# Mutating an antibody Fv against a Bacteroidales response regulatory domain-containing protein

The target was a response regulatory domain-containing protein from Bacteroidales: MEAAPNWSGKIILVVEDDKFTSFIIQNFLQKTQATIYSASNGEQAVELALKHQPDVILMDIKMPGISGIEATQRIREYMPNTIIIAQTAFVSETDKANAINAGCNEFITKPLSSEKVLGTIARYL

The starting Fv, with heavy (HC) and light (LC) chains each numbered sequentially, was: VH: QVQLVQSGAEVKKPGSSVKVSCKASGYTFTNYYINWVRQAPGQGLEWMGRIYPEDDSTDYNGKFKGRVTITADKSTSTAYMELSSLRSEDTAVYYCARARRFTKKIEYWGQGTLVTVSS VL: DIVMTQTPLSLPVTPGEPASISCRSSKSVLLKKYINALYWYLQKPGQSPQLLIYQASKRYSGVPDRFSGSGSGTDFTLKISRVEAEDVGVYYCAQNLEVPDTFGGGTKVEIK

A model of the two together, with the target as the first chain:
Amino acid sequence: MEAAPNWSGKIILVVEDDKFTSFIIQNFLQKTQATIYSASNGEQAVELALKHQPDVILMDIKMPGISGIEATQRIREYMPNTIIIAQTAFVSETDKANAINAGCNEFITKPLSSEKVLGTIARYL
Amino acid sequence: QVQLVQSGAEVKKPGSSVKVSCKASGYTFTNYYINWVRQAPGQGLEWMGRIYPEDDSTDYNGKFKGRVTITADKSTSTAYMELSSLRSEDTAVYYCARARRFTKKIEYWGQGTLVTVSS
Amino acid sequence: DIVMTQTPLSLPVTPGEPASISCRSSKSVLLKKYINALYWYLQKPGQSPQLLIYQASKRYSGVPDRFSGSGSGTDFTLKISRVEAEDVGVYYCAQNLEVPDTFGGGTKVEIK
Repeated sequence: MEAAPNWSGKIILVVEDDKFTSFIIQNFLQKTQATIYSASNGEQAVELALKHQPDVILMDIKMPGISGIEATQRIREYMPNTIIIAQTAFVSETDKANAINAGCNEFITKPLSSEKVLGTIARYL
Repeated sequence: QVQLVQSGAEVKKPGSSVKVSCKASGYTFTNYYINWVRQAPGQGLEWMGRIYPEDDSTDYNGKFKGRVTITADKSTSTAYMELSSLRSEDTAVYYCARARRFTKKIEYWGQGTLVTVSS
Repeated sequence: DIVMTQTPLSLPVTPGEPASISCRSSKSVLLKKYINALYWYLQKPGQSPQLLIYQASKRYSGVPDRFSGSGSGTDFTLKISRVEAEDVGVYYCAQNLEVPDTFGGGTKVEIK
């Protein structure tokens, strides 16, 4: 197994409305030394993004309330350079286009794994 | 590439109205505000109002109090500003400018339209 | 209305020298505790305004790094570390925290 990347001094925001999935993602990131914040809905995602200025956001696209697409649009207007990685169970061409147009840098399809999450983030950090 | 192309210069008499157009291209017209800002000769910038074309919602500078009407035509991607009851003090260059939906940050400006009000 | 006050009104500079422009708002323009709704525009002679700085300190795309913005709340500064001939024009600060959006009176920067 490869050693976990060292992201000391980096801030990652995890946006996931499902508590179990959020816990699993945070566990994938545990050994990286990154500072991890967690949001459970789109409004909280916007608030924490503005407050903490994360280097990377893992954004669940489908959430109750404002969607990950709208949250991404709002964040992108304030933070044009932040890396936003979408996560979703399904990727239609319409869903992909909406995410890219909203300002996502990349997609990760569920199910998530440590390798997929860490490997994708590593391309940007 | 984003472009905002405004209608040509106009000369108007006091008491009349003027309607300036702003044709947008290179982006999805309904996703951004169009602001109107004017500049009297040798003077600074004065914000007049804005429209969100998706739902036609508007904000106005109360200074103009019912003299300004801002509209949008989604089928032609064109915004309009109409200023009524013109006075000589309304002589200015009128700019349209595109702004972001949430921050309302103005990023792109039209070329400006000179409106001259004289007897 | 939030009144934006700029100083100086006129700023003649020698090429290669720094320039500094002050902007004060009559009310805090701090949005959501973290974001200053404060912008700097440049209007070059004969041109439409162009965005230089947003959120008080962030350079807009394509703006050279000799431009920097600072400040928070009510007190803001635009600095040009080494003025070039292409930097001449009128600089405006602006706020969009509250309707109506308002601009400062402008600072004319020119080469002497």

All structures and outcomes here were predicted computationally, and none was checked by experiment.

## HC F102W

With HC F102W, affinity was predicted to stay put, so the starting Fv remained the baseline. In CDR-H3, Phe102 had rested against target Gln73, Arg74 and Glu77. Tryptophan gave up Gln73 but kept the others, along with the backbone hydrogen bond to Glu77, suggesting that either ring could cover these long side chains.

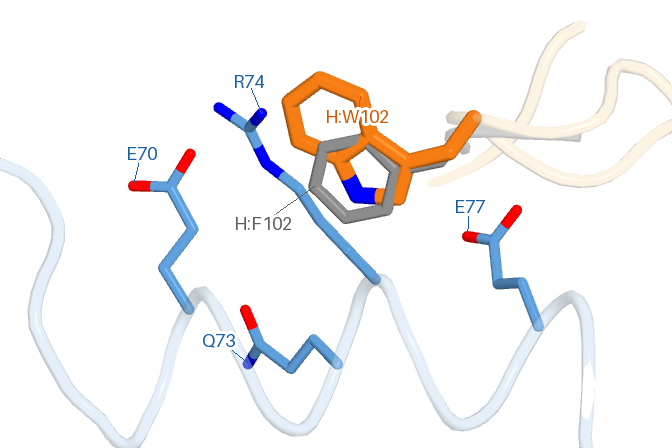
HC F102W is shown with the old side chain gray, the new one orange, and target Glu70, Gln73, Arg74 and Glu77 blue. Dashes in these pictures mark polar contacts in a single prediction; some don't hold up in repeat predictions, and the text doesn't count them.

## HC R101P

The takeaway for HC R101P was that predicted binding deteriorated sharply, and it was discarded. The HC Arg101 backbone had hydrogen-bonded to target Glu77, whereas the candidate could not be placed reliably. Proline lacks an amide hydrogen and restricts the backbone, either of which could have disrupted this loop.

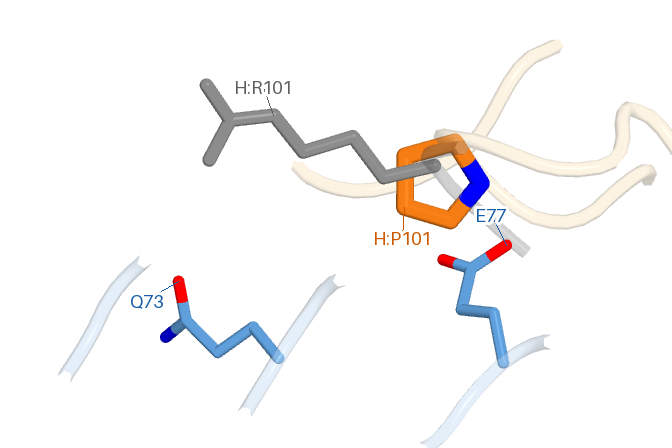
HC R101P is shown beside target Gln73 and Glu77.

## HC T103A and LC L31F/K32R/I35L

This candidate behaved as a severely compromised binder in the prediction and was dropped. HC Thr103, LC Leu31 and LC Ile35 had surrounded target Tyr78, while LC Lys32 grazed target Leu50. Alanine removed a hydroxyl that bonded to target Glu77, but with no dependable pose and four mutations, the cause remained open.

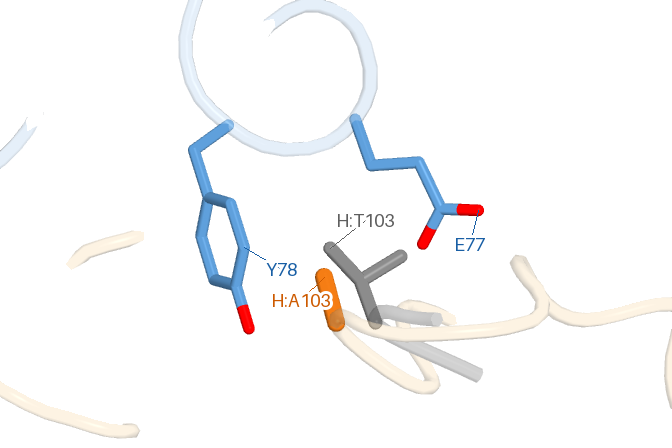
HC T103A is shown beside target Glu77 and Tyr78.

## HC K104N

When modeled, HC K104N appeared to impair binding greatly, and the baseline stood. HC Lys104 had made no lasting target contact, so contacts did not explain the loss. An effect on loop shape was possible.

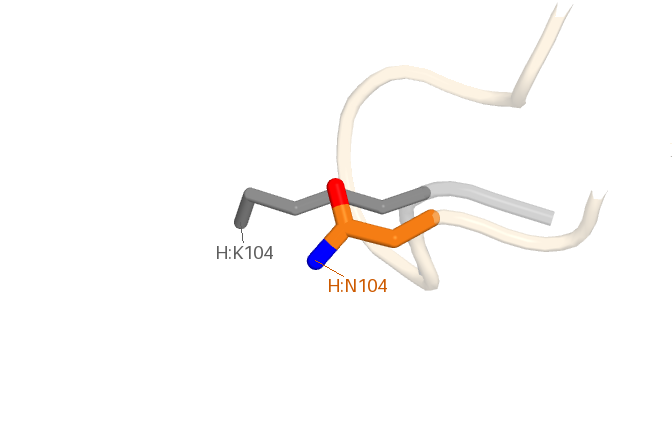
HC K104N is shown with no target residue near enough to draw.

## HC R100K and LC I35L

These mutations were predicted to leave the Fv binding far less tightly and were set aside. HC Arg100 had lain against target Glu77, and LC Ile35 against target Tyr78. Although charge and hydrophobicity were conserved, no convincing complex emerged. Side-chain shape may have mattered, but neither mutation was tested alone.

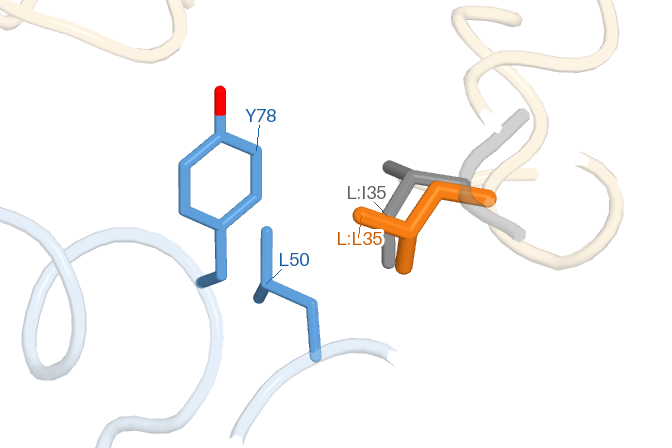
LC I35L is shown beside target Leu50 and Tyr78.

## HC F102Y and LC K32W/Y54M/Q55V

With these mutations, predicted affinity fell steeply, and the baseline was retained. LC Tyr54 had contacted target Pro80, and LC Gln55 had hydrogen-bonded to the target Tyr78 backbone, which valine's side chain cannot do. Those losses, or added bulk at HC 102 and LC 32, might explain the uncertain pose.

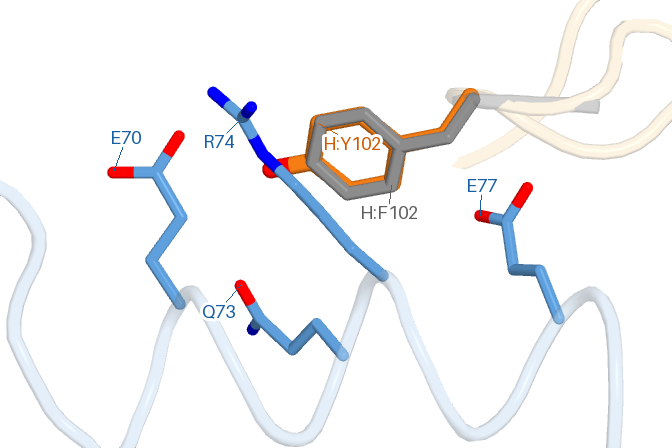
HC F102Y is shown beside target Glu70, Gln73, Arg74 and Glu77.

## HC R101P/F102D and LC K32R/Y54F

Here the takeaway was a large deterioration in predicted binding, so nothing was kept. HC R101P had already unsettled the complex alone, obscuring any LC effects. Aspartate also replaced the HC Phe102 ring with a negative charge that might repel target Glu77.

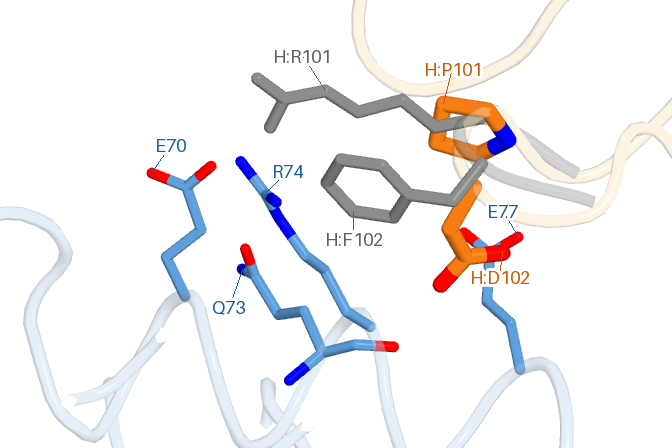
HC R101P/F102D is overlaid on the baseline pose beside target Glu70, Gln73, Arg74 and Glu77.

## HC R101K/F102Y

Variant HC R101K/F102Y behaved much like the baseline in the prediction and did not replace it. Lysine preserved the backbone bond to target Glu77. Tyrosine kept phenylalanine's contacts and added a hydrogen bond to target Gln73, which perhaps merely replaced one to water.

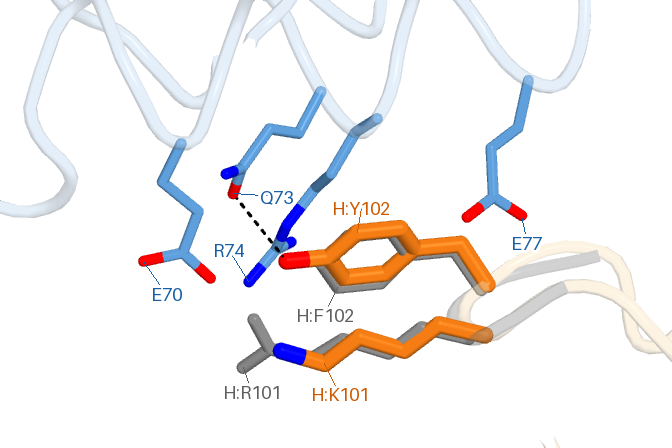
HC R101K/F102Y is shown beside target Glu70, Gln73, Arg74 and Glu77.

## HC T103Y/K104L and LC Y34K/Y54L

Modeled together, these mutations appeared to impair binding severely and were rejected. LC Tyr34 had covered target Leu50 and Lys51, and LC Tyr54 had met target Pro80. Both rings were gone, and tyrosine at HC 103 may have crowded target Glu77 and Tyr78, though no reliable pose confirmed this.

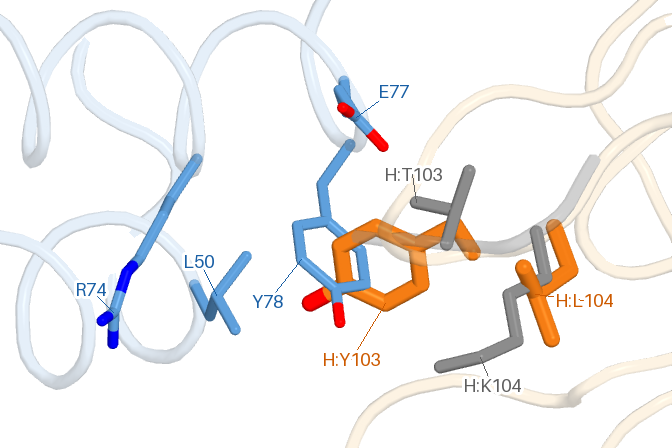
HC T103Y/K104L is overlaid on the baseline pose beside target Leu50, Arg74, Glu77 and Tyr78.

## HC R101Q/F102H and LC Y34R

This set was expected to leave the Fv binding much less tightly and was not adopted. The pose became uncertain. Histidine offered less nonpolar surface to target Arg74 and Glu77, while arginine at LC 34 may have been repelled by target Lys51.

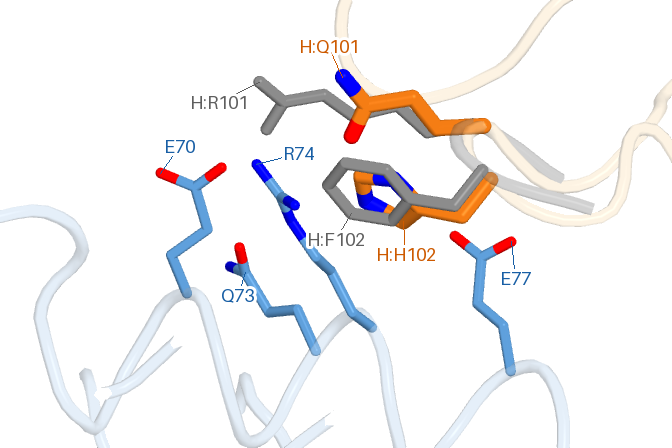
HC R101Q/F102H is overlaid on the baseline pose beside target Glu70, Gln73, Arg74 and Glu77.

## HC F102W/T103S and LC L31Y

With these mutations, predicted affinity increased, and all three entered the baseline. HC Trp102 again leaned on target Arg74 and Glu77. HC Ser103 kept the backbone bond to Glu77 and contact with target Tyr78, but lost threonine's side-chain bond and packing with Glu77. LC Tyr31 took over leucine's contact with Tyr78, allowing ring to meet ring. Since HC F102W alone had been neutral, the gain probably involved one or both of its companions.

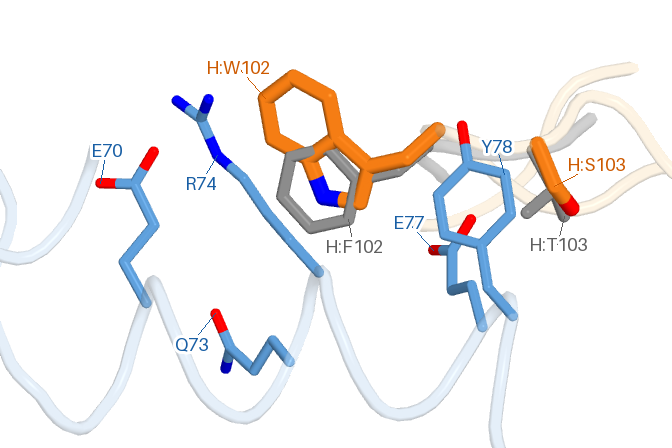
HC F102W/T103S is shown beside target Glu70, Gln73, Arg74, Glu77 and Tyr78.

## LC Y31D/Y34G

The takeaway for LC Y31D/Y34G was that computed binding deteriorated drastically, so both tyrosines stayed. They had covered target Tyr78, Leu50 and Lys51, and without them no trustworthy pose remained. A carboxylate and a glycine probably offered this patch too little nonpolar surface.

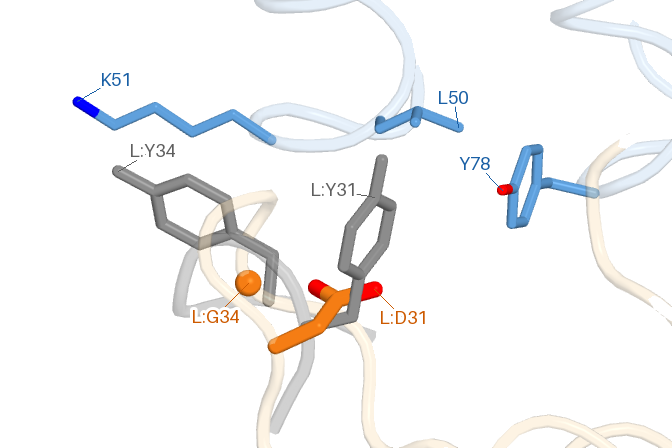
LC Y31D/Y34G is shown beside target Leu50, Lys51 and Tyr78.

## LC K32I/A37L

Variant LC K32I/A37L behaved as an improved binder in the prediction and became the baseline. Where LC Lys32 had only brushed target Leu50, isoleucine settled against Leu50 and Lys51, plausibly adding hydrophobic contact and relieving charge repulsion. LC Tyr34 shifted from those residues to target Gln53. LC Leu37 just reached target Tyr78, unlike alanine, and may also have contributed.

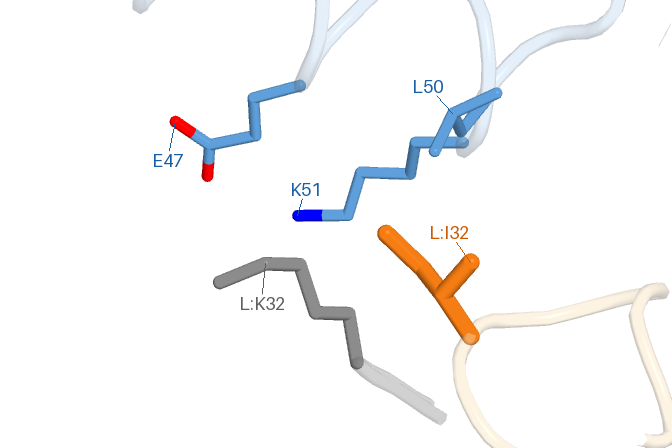
LC K32I is shown beside target Glu47, Leu50 and Lys51.

## LC Y54W

Modeled alone, LC Y54W appeared to enhance binding and was carried forward. In the baseline, this framework tyrosine only skimmed target Pro80. Tryptophan pressed against both Pro80 and Tyr78, suggesting that its larger ring bridged a gap.

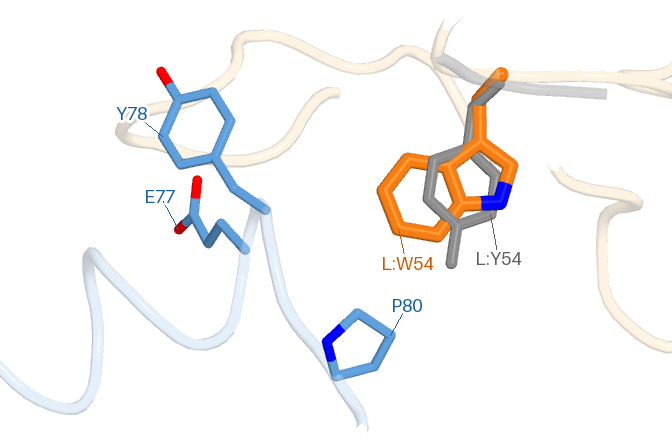
LC Y54W is shown beside target Glu77, Tyr78 and Pro80.

## LC I32V/W54F

LC I32V/W54F was predicted to leave the Fv binding less tightly and was discarded. Valine held target Leu50 but lost Lys51, while phenylalanine kept no stable contact with target Tyr78 or Pro80. Both smaller residues remained hydrophobic, so reach seemed to matter.

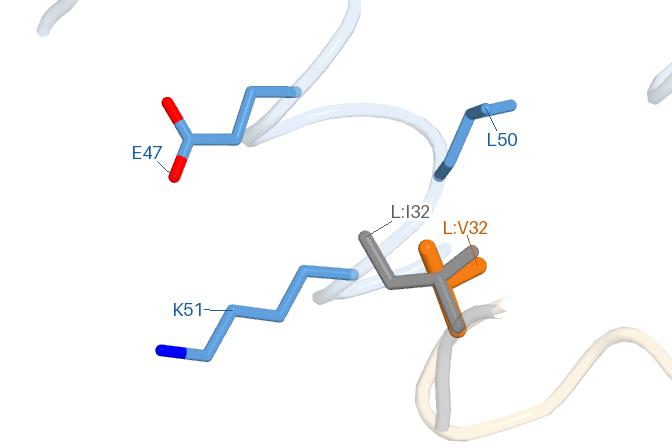
LC I32V is shown beside target Glu47, Leu50 and Lys51.

## HC T28N/R100K/K105I and LC Y34S

With these mutations, predicted affinity rose, and all four were kept. LC Ser34 traded tyrosine's contact with target Gln53 for a hydrogen bond to the target Leu50 backbone and packing against Lys51, probably because its short side chain fitted close in.

HC Lys100 preserved arginine's contact with target Glu77, HC Ile105 newly grazed that residue, and HC Ser103 now packed against it. HC 28 stayed away from the interface. No single mutation could be credited, though the tolerance of HC R100K here cast suspicion on LC I35L in their earlier pairing.

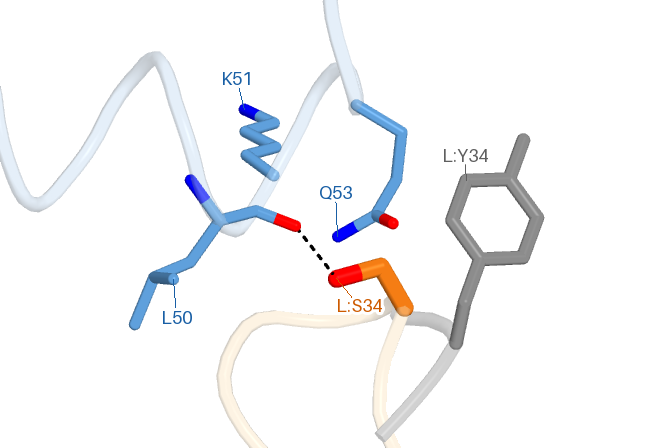
LC Y34S is shown beside target Leu50, Lys51 and Gln53.

## HC T28N/R100K/F102W/T103S/K105I and LC L31Y/K32I/Y34S/A37L/Y54W

The best design, predicted to bind far better than the starting Fv, was: VH: QVQLVQSGAEVKKPGSSVKVSCKASGYNFTNYYINWVRQAPGQGLEWMGRIYPEDDSTDYNGKFKGRVTITADKSTSTAYMELSSLRSEDTAVYYCARAKRWSKIIEYWGQGTLVTVSS VL: DIVMTQTPLSLPVTPGEPASISCRSSKSVLYIKSINLLYWYLQKPGQSPQLLIWQASKRYSGVPDRFSGSGSGTDFTLKISRVEAEDVGVYYCAQNLEVPDTFGGGTKVEIK

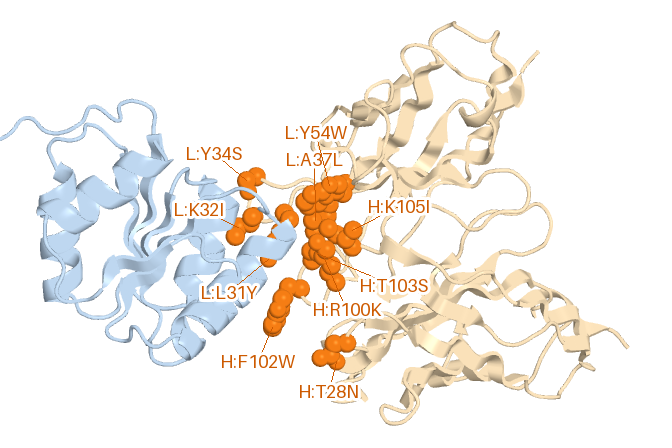
The final complex is shown with the target pale blue, the Fv pale orange and mutated side chains as orange spheres.

## What the predictions favored

Around target Glu77, the predictions favored backbone hydrogen bonds from HC 101–103, supported by arginine or lysine at HC 100 and 101. HC 102 accepted phenylalanine, tyrosine or tryptophan against target Arg74, while HC 103 suited a small hydroxyl residue.

Target Tyr78 was best enclosed by LC Tyr31, Ile35 and Trp54, with the tryptophan also covering target Pro80 and LC Gln55 bonding to the Tyr78 backbone. At target Leu50 and Lys51, the favored arrangement paired hydrophobic LC Ile32 with small, polar LC Ser34.

The clearest mutations to avoid were HC R101P and HC K104N. Less certainly, because they came in combinations, the predictions disfavored aspartate or histidine at HC 102, alanine or tyrosine at HC 103, charges at LC 31 or 34, leucine at LC 35, and smaller side chains at LC 54.